A lone tryptophan sits at the end of a helix in the target, a DNA-packaging protein, on a site that mixes hydrophobic and acidic helical residues with two flanking loops. The binder was a 114-residue nanobody, numbered sequentially rather than by an antibody scheme.

Target sequence: MDFLAKVKTALGITSDYMDDLLSVYIDEVKQYMLGAGVDPMVVESEKSTGCIIRGVADLWNYGKGDATLSPYFRERVVQLCREDA

Starting nanobody: QVQLVESGGGLVQAGGSLRLSCAASGSTSGILAMGWYRQAPGKQRELVAAITSSGYIYYADSVKGRFTLSRDNAKNTVYLQMNSLKPEDTAVYYCNVVDDGEYWGQGTQVTVSS

Structure prediction before any mutation:
Amino acid sequence: MDFLAKVKTALGITSDYMDDLLSVYIDEVKQYMLGAGVDPMVVESEKSTGCIIRGVADLWNYGKGDATLSPYFRERVVQLCREDA
Amino acid sequence: QVQLVESGGGLVQAGGSLRLSCAASGSTSGILAMGWYRQAPGKQRELVAAITSSGYIYYADSVKGRFTLSRDNAKNTVYLQMNSLKPEDTAVYYCNVVDDGEYWGQGTQVTVSS
Repeated sequence: MDFLAKVKTALGITSDYMDDLLSVYIDEVKQYMLGAGVDPMVVESEKSTGCIIRGVADLWNYGKGDATLSPYFRERVVQLCREDA
Repeated sequence: QVQLVESGGGLVQAGGSLRLSCAASGSTSGILAMGWYRQAPGKQRELVAAITSSGYIYYADSVKGRFTLSRDNAKNTVYLQMNSLKPEDTAVYYCNVVDDGEYWGQGTQVTVSS
């Protein structure tokens, strides 16, 4: 699934020059979710959209220093782990 | 407000190695990502590797396993170790830094002869 457009809309980003960086952030969030035990099919599904947006927002808004994935994001990842087949 | 100094390019035989460096100076406290793009003649510029402020490292599939990106945080410098070089790696390599804007190095030529 292509999350870039949804992330840009949610963050209010209209420029294209950040597309590569945002795609790298989306990849980082997906790798975190996979490492936490989320099913790969769930990671790529619409069920993950909100979690991916939150994770990228965490990295984006705090990226000018020690970026951290928020407790709220981590709780959402745990909930998605219950979506395993 | 960010100045980039690239080095390390050159001519190398296939199978050889090169190490590129890019030092960022000036207003560096807001850097979100640093990395390398490359552009071969007649081709679109492509992202090769990037490291984000969190330390996450991305690699393009075409270089994964052969190239290693690293960062010296104290010096705001990134290094691209390029091993097992192939003629198709021939390109101008550009350092890229993203903060609240975008900055590019002047480019350094890497040529891999067969």

All structures and changes in binding here were computed, and none came from an experiment.

In the starting model, the binder's CDR2 lay along a target helix. Its Thr52 and Ser54 hydrogen-bonded to Glu28, Tyr58 rested on Val24, and Tyr56 covered Val24, Asp27, Glu28 and Gln31 while hydrogen-bonding to Asp27. Framework Tyr37 bonded to the target's Asp20, CDR1 reached Leu21, and CDR3 met Tyr17, Met18 and Leu21. All mutations were in the binder, each pair made on the running best.

The first candidate, D100S with E102Q in CDR3, was predicted to bind more tightly. Ser100 kept the backbone hydrogen bond to the target's Tyr17, and Gln102 bonded to the Tyr17 backbone where the glutamate had only leaned on that residue. Removing two negative charges may also have suited this acidic site. The pair became the running best.

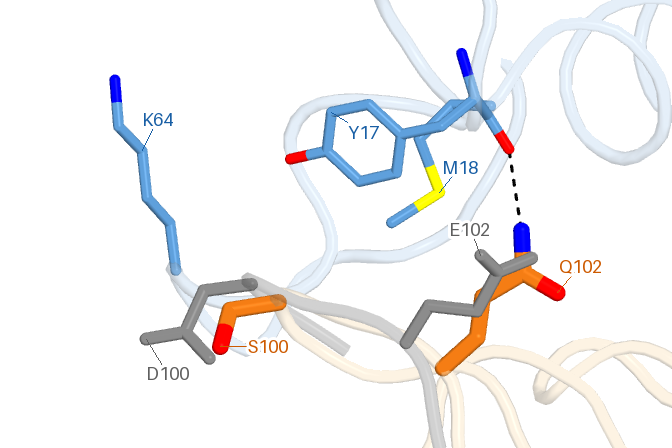
E102Q and D100S near the target's Tyr17, Met18 and Lys64, with old side chains gray, new ones orange and target residues blue. These views use one predicted model apiece and draw its polar contacts as dashes; the text counts only contacts that most of the models share.

S53D and Y56N, both in CDR2, brought a large predicted loss, and the model could no longer place the binder reliably. Ser53 had only grazed the target's Ala67, whereas Tyr56 had spanned four helical residues. Asparagine probably could not cover that surface, though the added acid may have contributed.

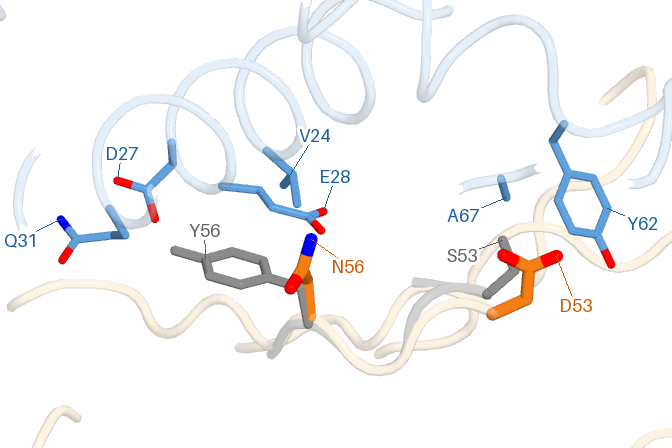
Y56N and S53D laid onto the earlier pose, with the target's Val24, Asp27, Glu28, Gln31, Tyr62 and Ala67.

With S53G and Y58K, predicted affinity was lower. Lys58 lay against the target's Val24 and Asp27 as the tyrosine had, without forming a salt bridge, and Gly53 remained marginal. Ser100 lost its bond to Tyr17, while Val98 gained contact with Leu21. A flexible lysine may cover the helix less well than a ring, but the contacts did not settle the cause.

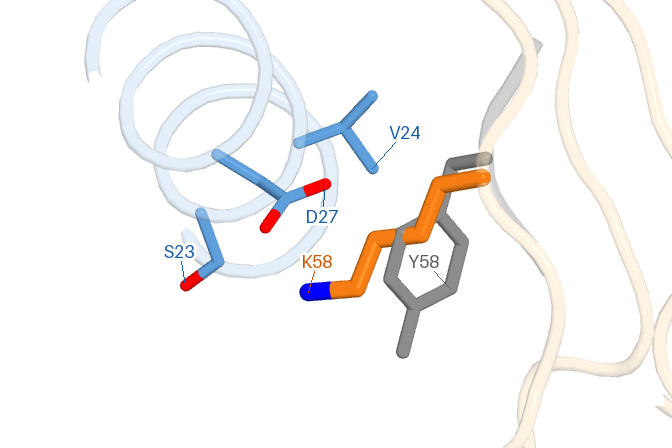
Y58K beside the target's Ser23, Val24 and Asp27.

L32K in CDR1 and D99T in CDR3 made the modelled interaction stronger. Lys32 preserved the leucine's contact with the target's Leu21 and added a hydrogen bond to the backbone of Trp60. Lysine plausibly fits because its hydrocarbon stem can pack while its amine reaches a carbonyl. Thr99 only brushed Met18, like the aspartate, but removed another negative charge. Although Ser100 lost its bond to Tyr17, both mutations were carried forward.

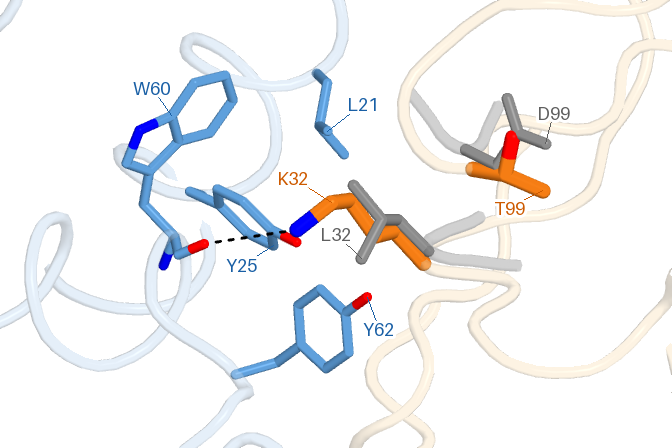
L32K and D99T, shown with the target's Leu21, Tyr25, Trp60 and Tyr62.

The candidate with Y56R and V98L was predicted to bind far more weakly. Arg56 made a salt bridge to the target's Asp27 but gave up the tyrosine's broad packing. The binder adopted a different pose, with Leu98 against Met41, Glu44 and Ser45 instead of Met18. Matching one charge apparently could not hold the original arrangement.

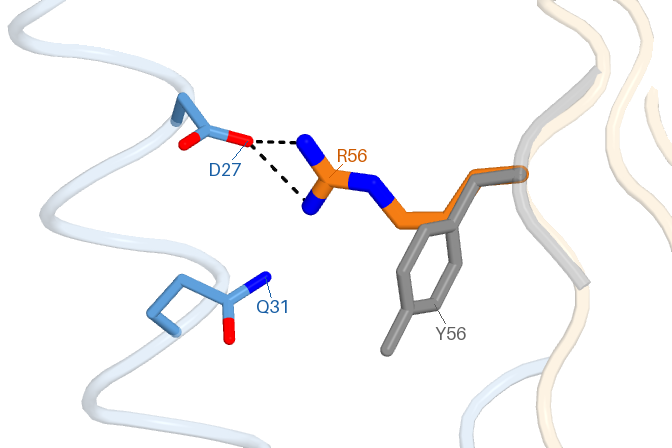
Y56R with the target's Asp27 and Gln31, the old binder laid onto the new pose.

T52I and S54H in CDR2 gave a predicted loss. Ile52 packed against the target's Leu21, Val24 and Tyr25 but could not replace the threonine's hydrogen bond to Glu28. His54 kept its own Glu28 bond and also touched Tyr25, Leu59 and Ala67. Other contacts shifted both ways, and Lys32 lost its bond to Trp60. The extra bulk seemingly did not repay the lost polar contacts.

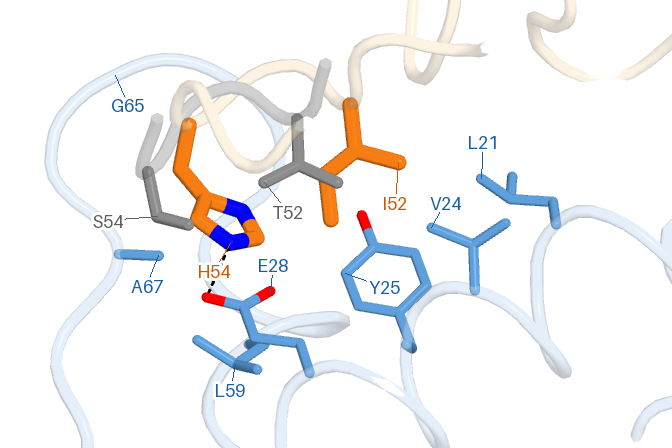
S54H and T52I among the target's Leu21, Val24, Tyr25, Glu28, Leu59, Gly65 and Ala67.

Predicted affinity fell sharply with Y56S and S100K, and no dependable pose emerged. Ser100 had been peripheral, just brushing the target's Met18, so the missing ring was the likelier cause. Serine offers a hydroxyl but has neither the reach nor the surface of tyrosine.

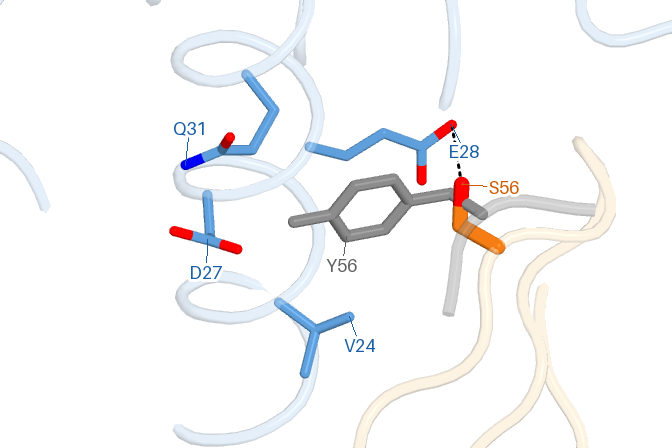
Y56S with the target's Val24, Asp27, Glu28 and Gln31.

Combining A33S in CDR1 with S54P weakened the modelled interaction. Ser33 made closer contact with the target's Leu21 than alanine had, and Lys32 picked up contacts with Tyr25 and Trp60. Pro54, however, could only rest against Glu28. Proline has no hydrogen-bond donor and constrains the loop, which may have outweighed those additions.

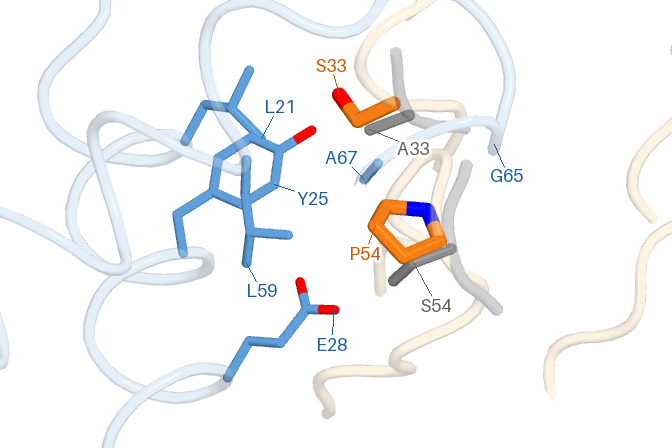
S54P and A33S with the target's Leu21, Tyr25, Glu28, Leu59, Gly65 and Ala67.

S54T with G101E in CDR3 produced a predicted gain. Thr54 retained the hydrogen bond to the target's Glu28 and added packing on Ala67, presumably through its methyl group, although Tyr56 lost contact with Val24. Glu101 stayed at the fringe of Tyr17 and Met18, so the contacts pointed to the threonine without isolating it. This candidate became the running best.

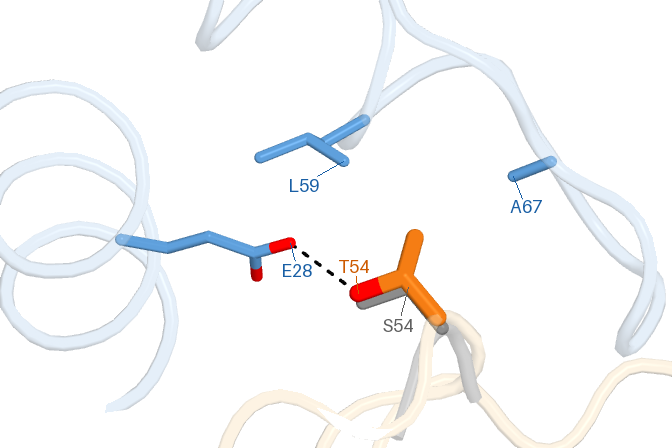
S54T beside the target's Glu28, Leu59 and Ala67.

Y56E and Q102R led to a large predicted loss and left the binder without a trustworthy pose. In the earlier arrangement, Glu56 would have faced the target's Asp27 and Glu28, where repulsion is likely. Arg102 also replaced a glutamine that by then made two hydrogen bonds with Tyr17 and packed on both Tyr17 and Met18. Either mutation could have been costly.

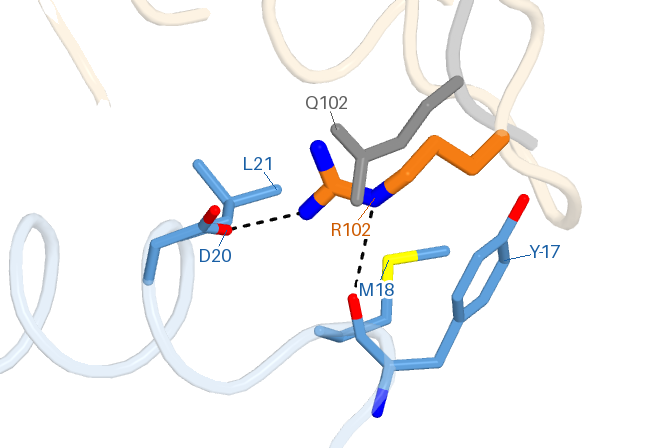
Q102R with the target's Tyr17, Met18, Asp20 and Leu21.

G30E in CDR1 with Y56F left predicted affinity about the same, and the running best stayed. Phe56 lost the hydrogen bond to the target's Asp27 but covered Val24, Asp27, Glu28 and Gln31, while Glu30 merely skimmed Lys64. This suggested that the ring at position 56 mattered more than its hydroxyl.

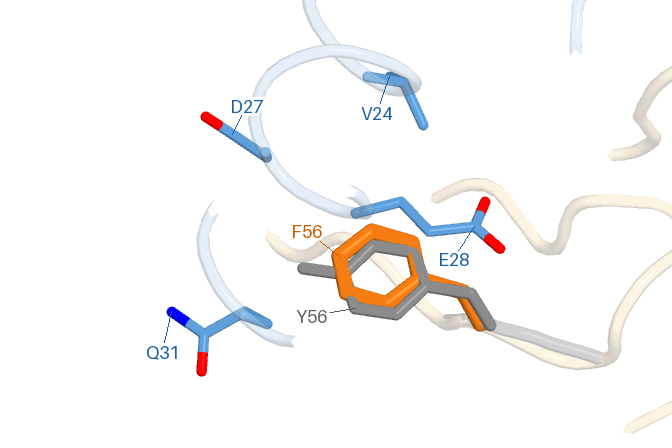
Y56F against the target's Val24, Asp27, Glu28 and Gln31.

G30K and T99Q made no appreciable difference to the modelled interaction and were not kept. Lys30 hovered near the target's Gly63 and Gly65, and Gln99 was as loosely associated with Met18 as the threonine. Position 30 had now accepted either charge, as might be expected at the rim of an interface.

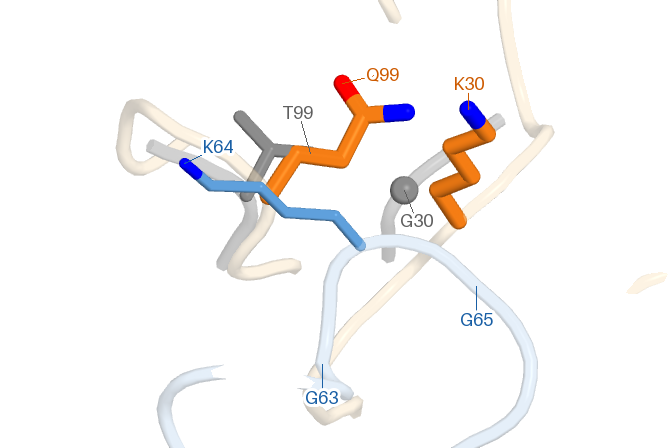
G30K and T99Q, shown with the target's Gly63, Lys64 and Gly65.

The pairing of T54V and Y56F was predicted to bind much more weakly. Phe56 made the same contacts as when it had been tolerated, which implicated Val54. Valine resembles threonine in shape but lacks the hydroxyl, and it lost both the bond to the target's Glu28 and the packing on Ala67. Removing two hydrogen bonds to neighboring acids at once may have compounded the cost.

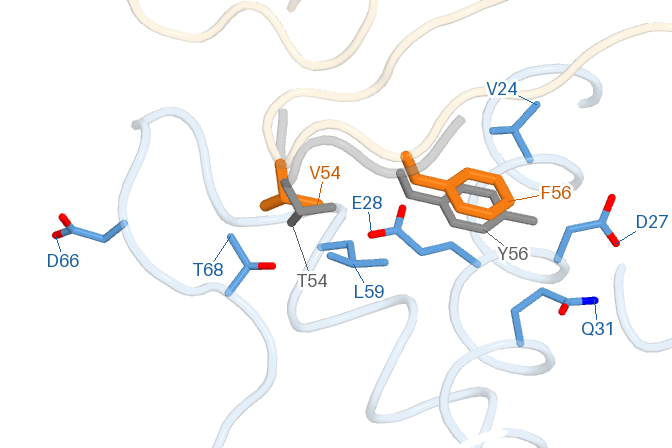
Y56F and T54V with the target's Val24, Asp27, Glu28, Gln31, Leu59, Asp66 and Thr68.

For I31N in CDR1 with Q102M, predicted affinity was far lower. Asn31 made backbone hydrogen bonds with the target's Asp66, where the isoleucine had no lasting contact, but the pose shifted. Lys32 left Leu21 and Trp60 for Lys64, and Thr54 came off Ala67. Met102 still touched Tyr17 but lost both hydrogen bonds and the Met18 contact. The new bonds seem to have been a poor exchange.

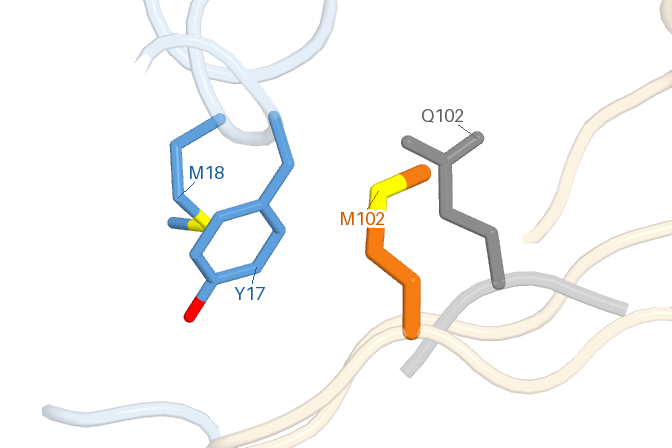
Q102M beside the target's Tyr17 and Met18.

S29R in CDR1 together with T52I gave a large predicted loss. Position 29 had no stable contact before or after. Ile52 packed on the target's Val24, Tyr25 and Glu28 but again forfeited the Glu28 hydrogen bond, and Thr54 lost Ala67, though Ser53 gained a bond to Tyr25. Both candidates with Ile52 had lost ground, suggesting that Glu28 needed a polar partner there.

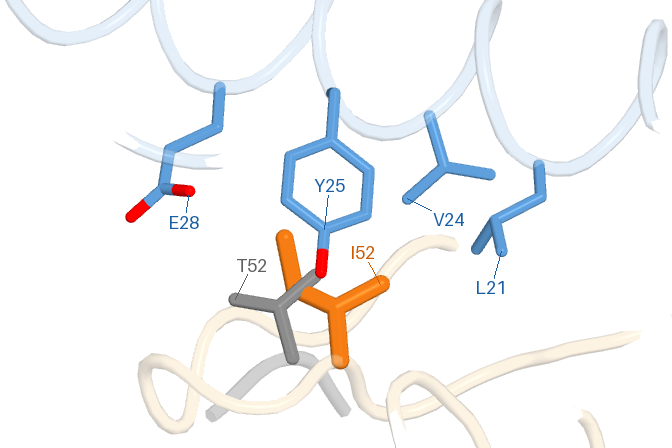
T52I with the target's Leu21, Val24, Tyr25 and Glu28.

With S53T and V98R, the modelled interaction got weaker. Arg98 formed a salt bridge with the target's Asp20, bonded to the Tyr17 backbone and touched Leu21, yet both it and Gln102 lost contact with Met18. Thr53 lay against Gly65 instead of Tyr62. Uncovering the methionine, or confining a charged side chain, may have cost more than the new bonds returned.

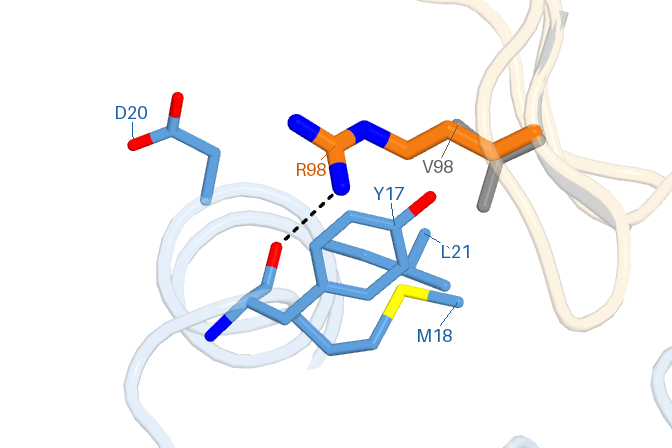
V98R with the target's Tyr17, Met18, Asp20 and Leu21.

The best design overall was the candidate that introduced S54T and G101E, which also carried L32K, D99T, D100S and E102Q. It was predicted to bind far more tightly than the starting nanobody, with a confidently modelled interface.

Final sequence: QVQLVESGGGLVQAGGSLRLSCAASGSTSGIKAMGWYRQAPGKQRELVAAITSTGYIYYADSVKGRFTLSRDNAKNTVYLQMNSLKPEDTAVYYCNVVTSEQYWGQGTQVTVSS

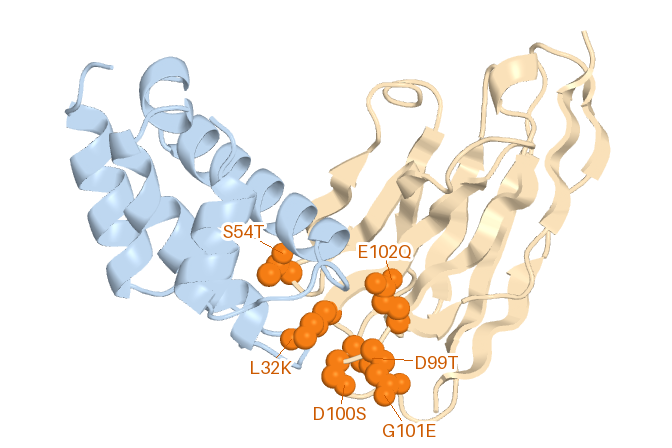
The whole final complex, with the target pale blue, the binder pale orange and side chains that differ from the start as orange spheres.

Taken together, the predictions favored an aromatic ring at binder position 56, lying across the target's Asp27, Glu28 and Gln31, and small hydroxyl side chains at 52 and 54 bonding to Glu28, with Thr54 also reaching Ala67. On either side, they favored Lys32 packing on Leu21 and bonding to the backbones of Trp60 and Tyr62, and Gln102 bonding to Tyr17 while sharing Met18 with the compact Val98. Ser53 on Tyr62, Tyr58 on Val24 and the untested Tyr37 on Asp20 completed the interface, while positions 30 and 99 appeared permissive.

Because mutations came in pairs, these assignments remain inferences. The predictions argued against non-aromatic residues at 56, against removing a hydroxyl that bonds to Glu28, and against trading established packing for an arginine salt bridge, however inviting the target's acids look.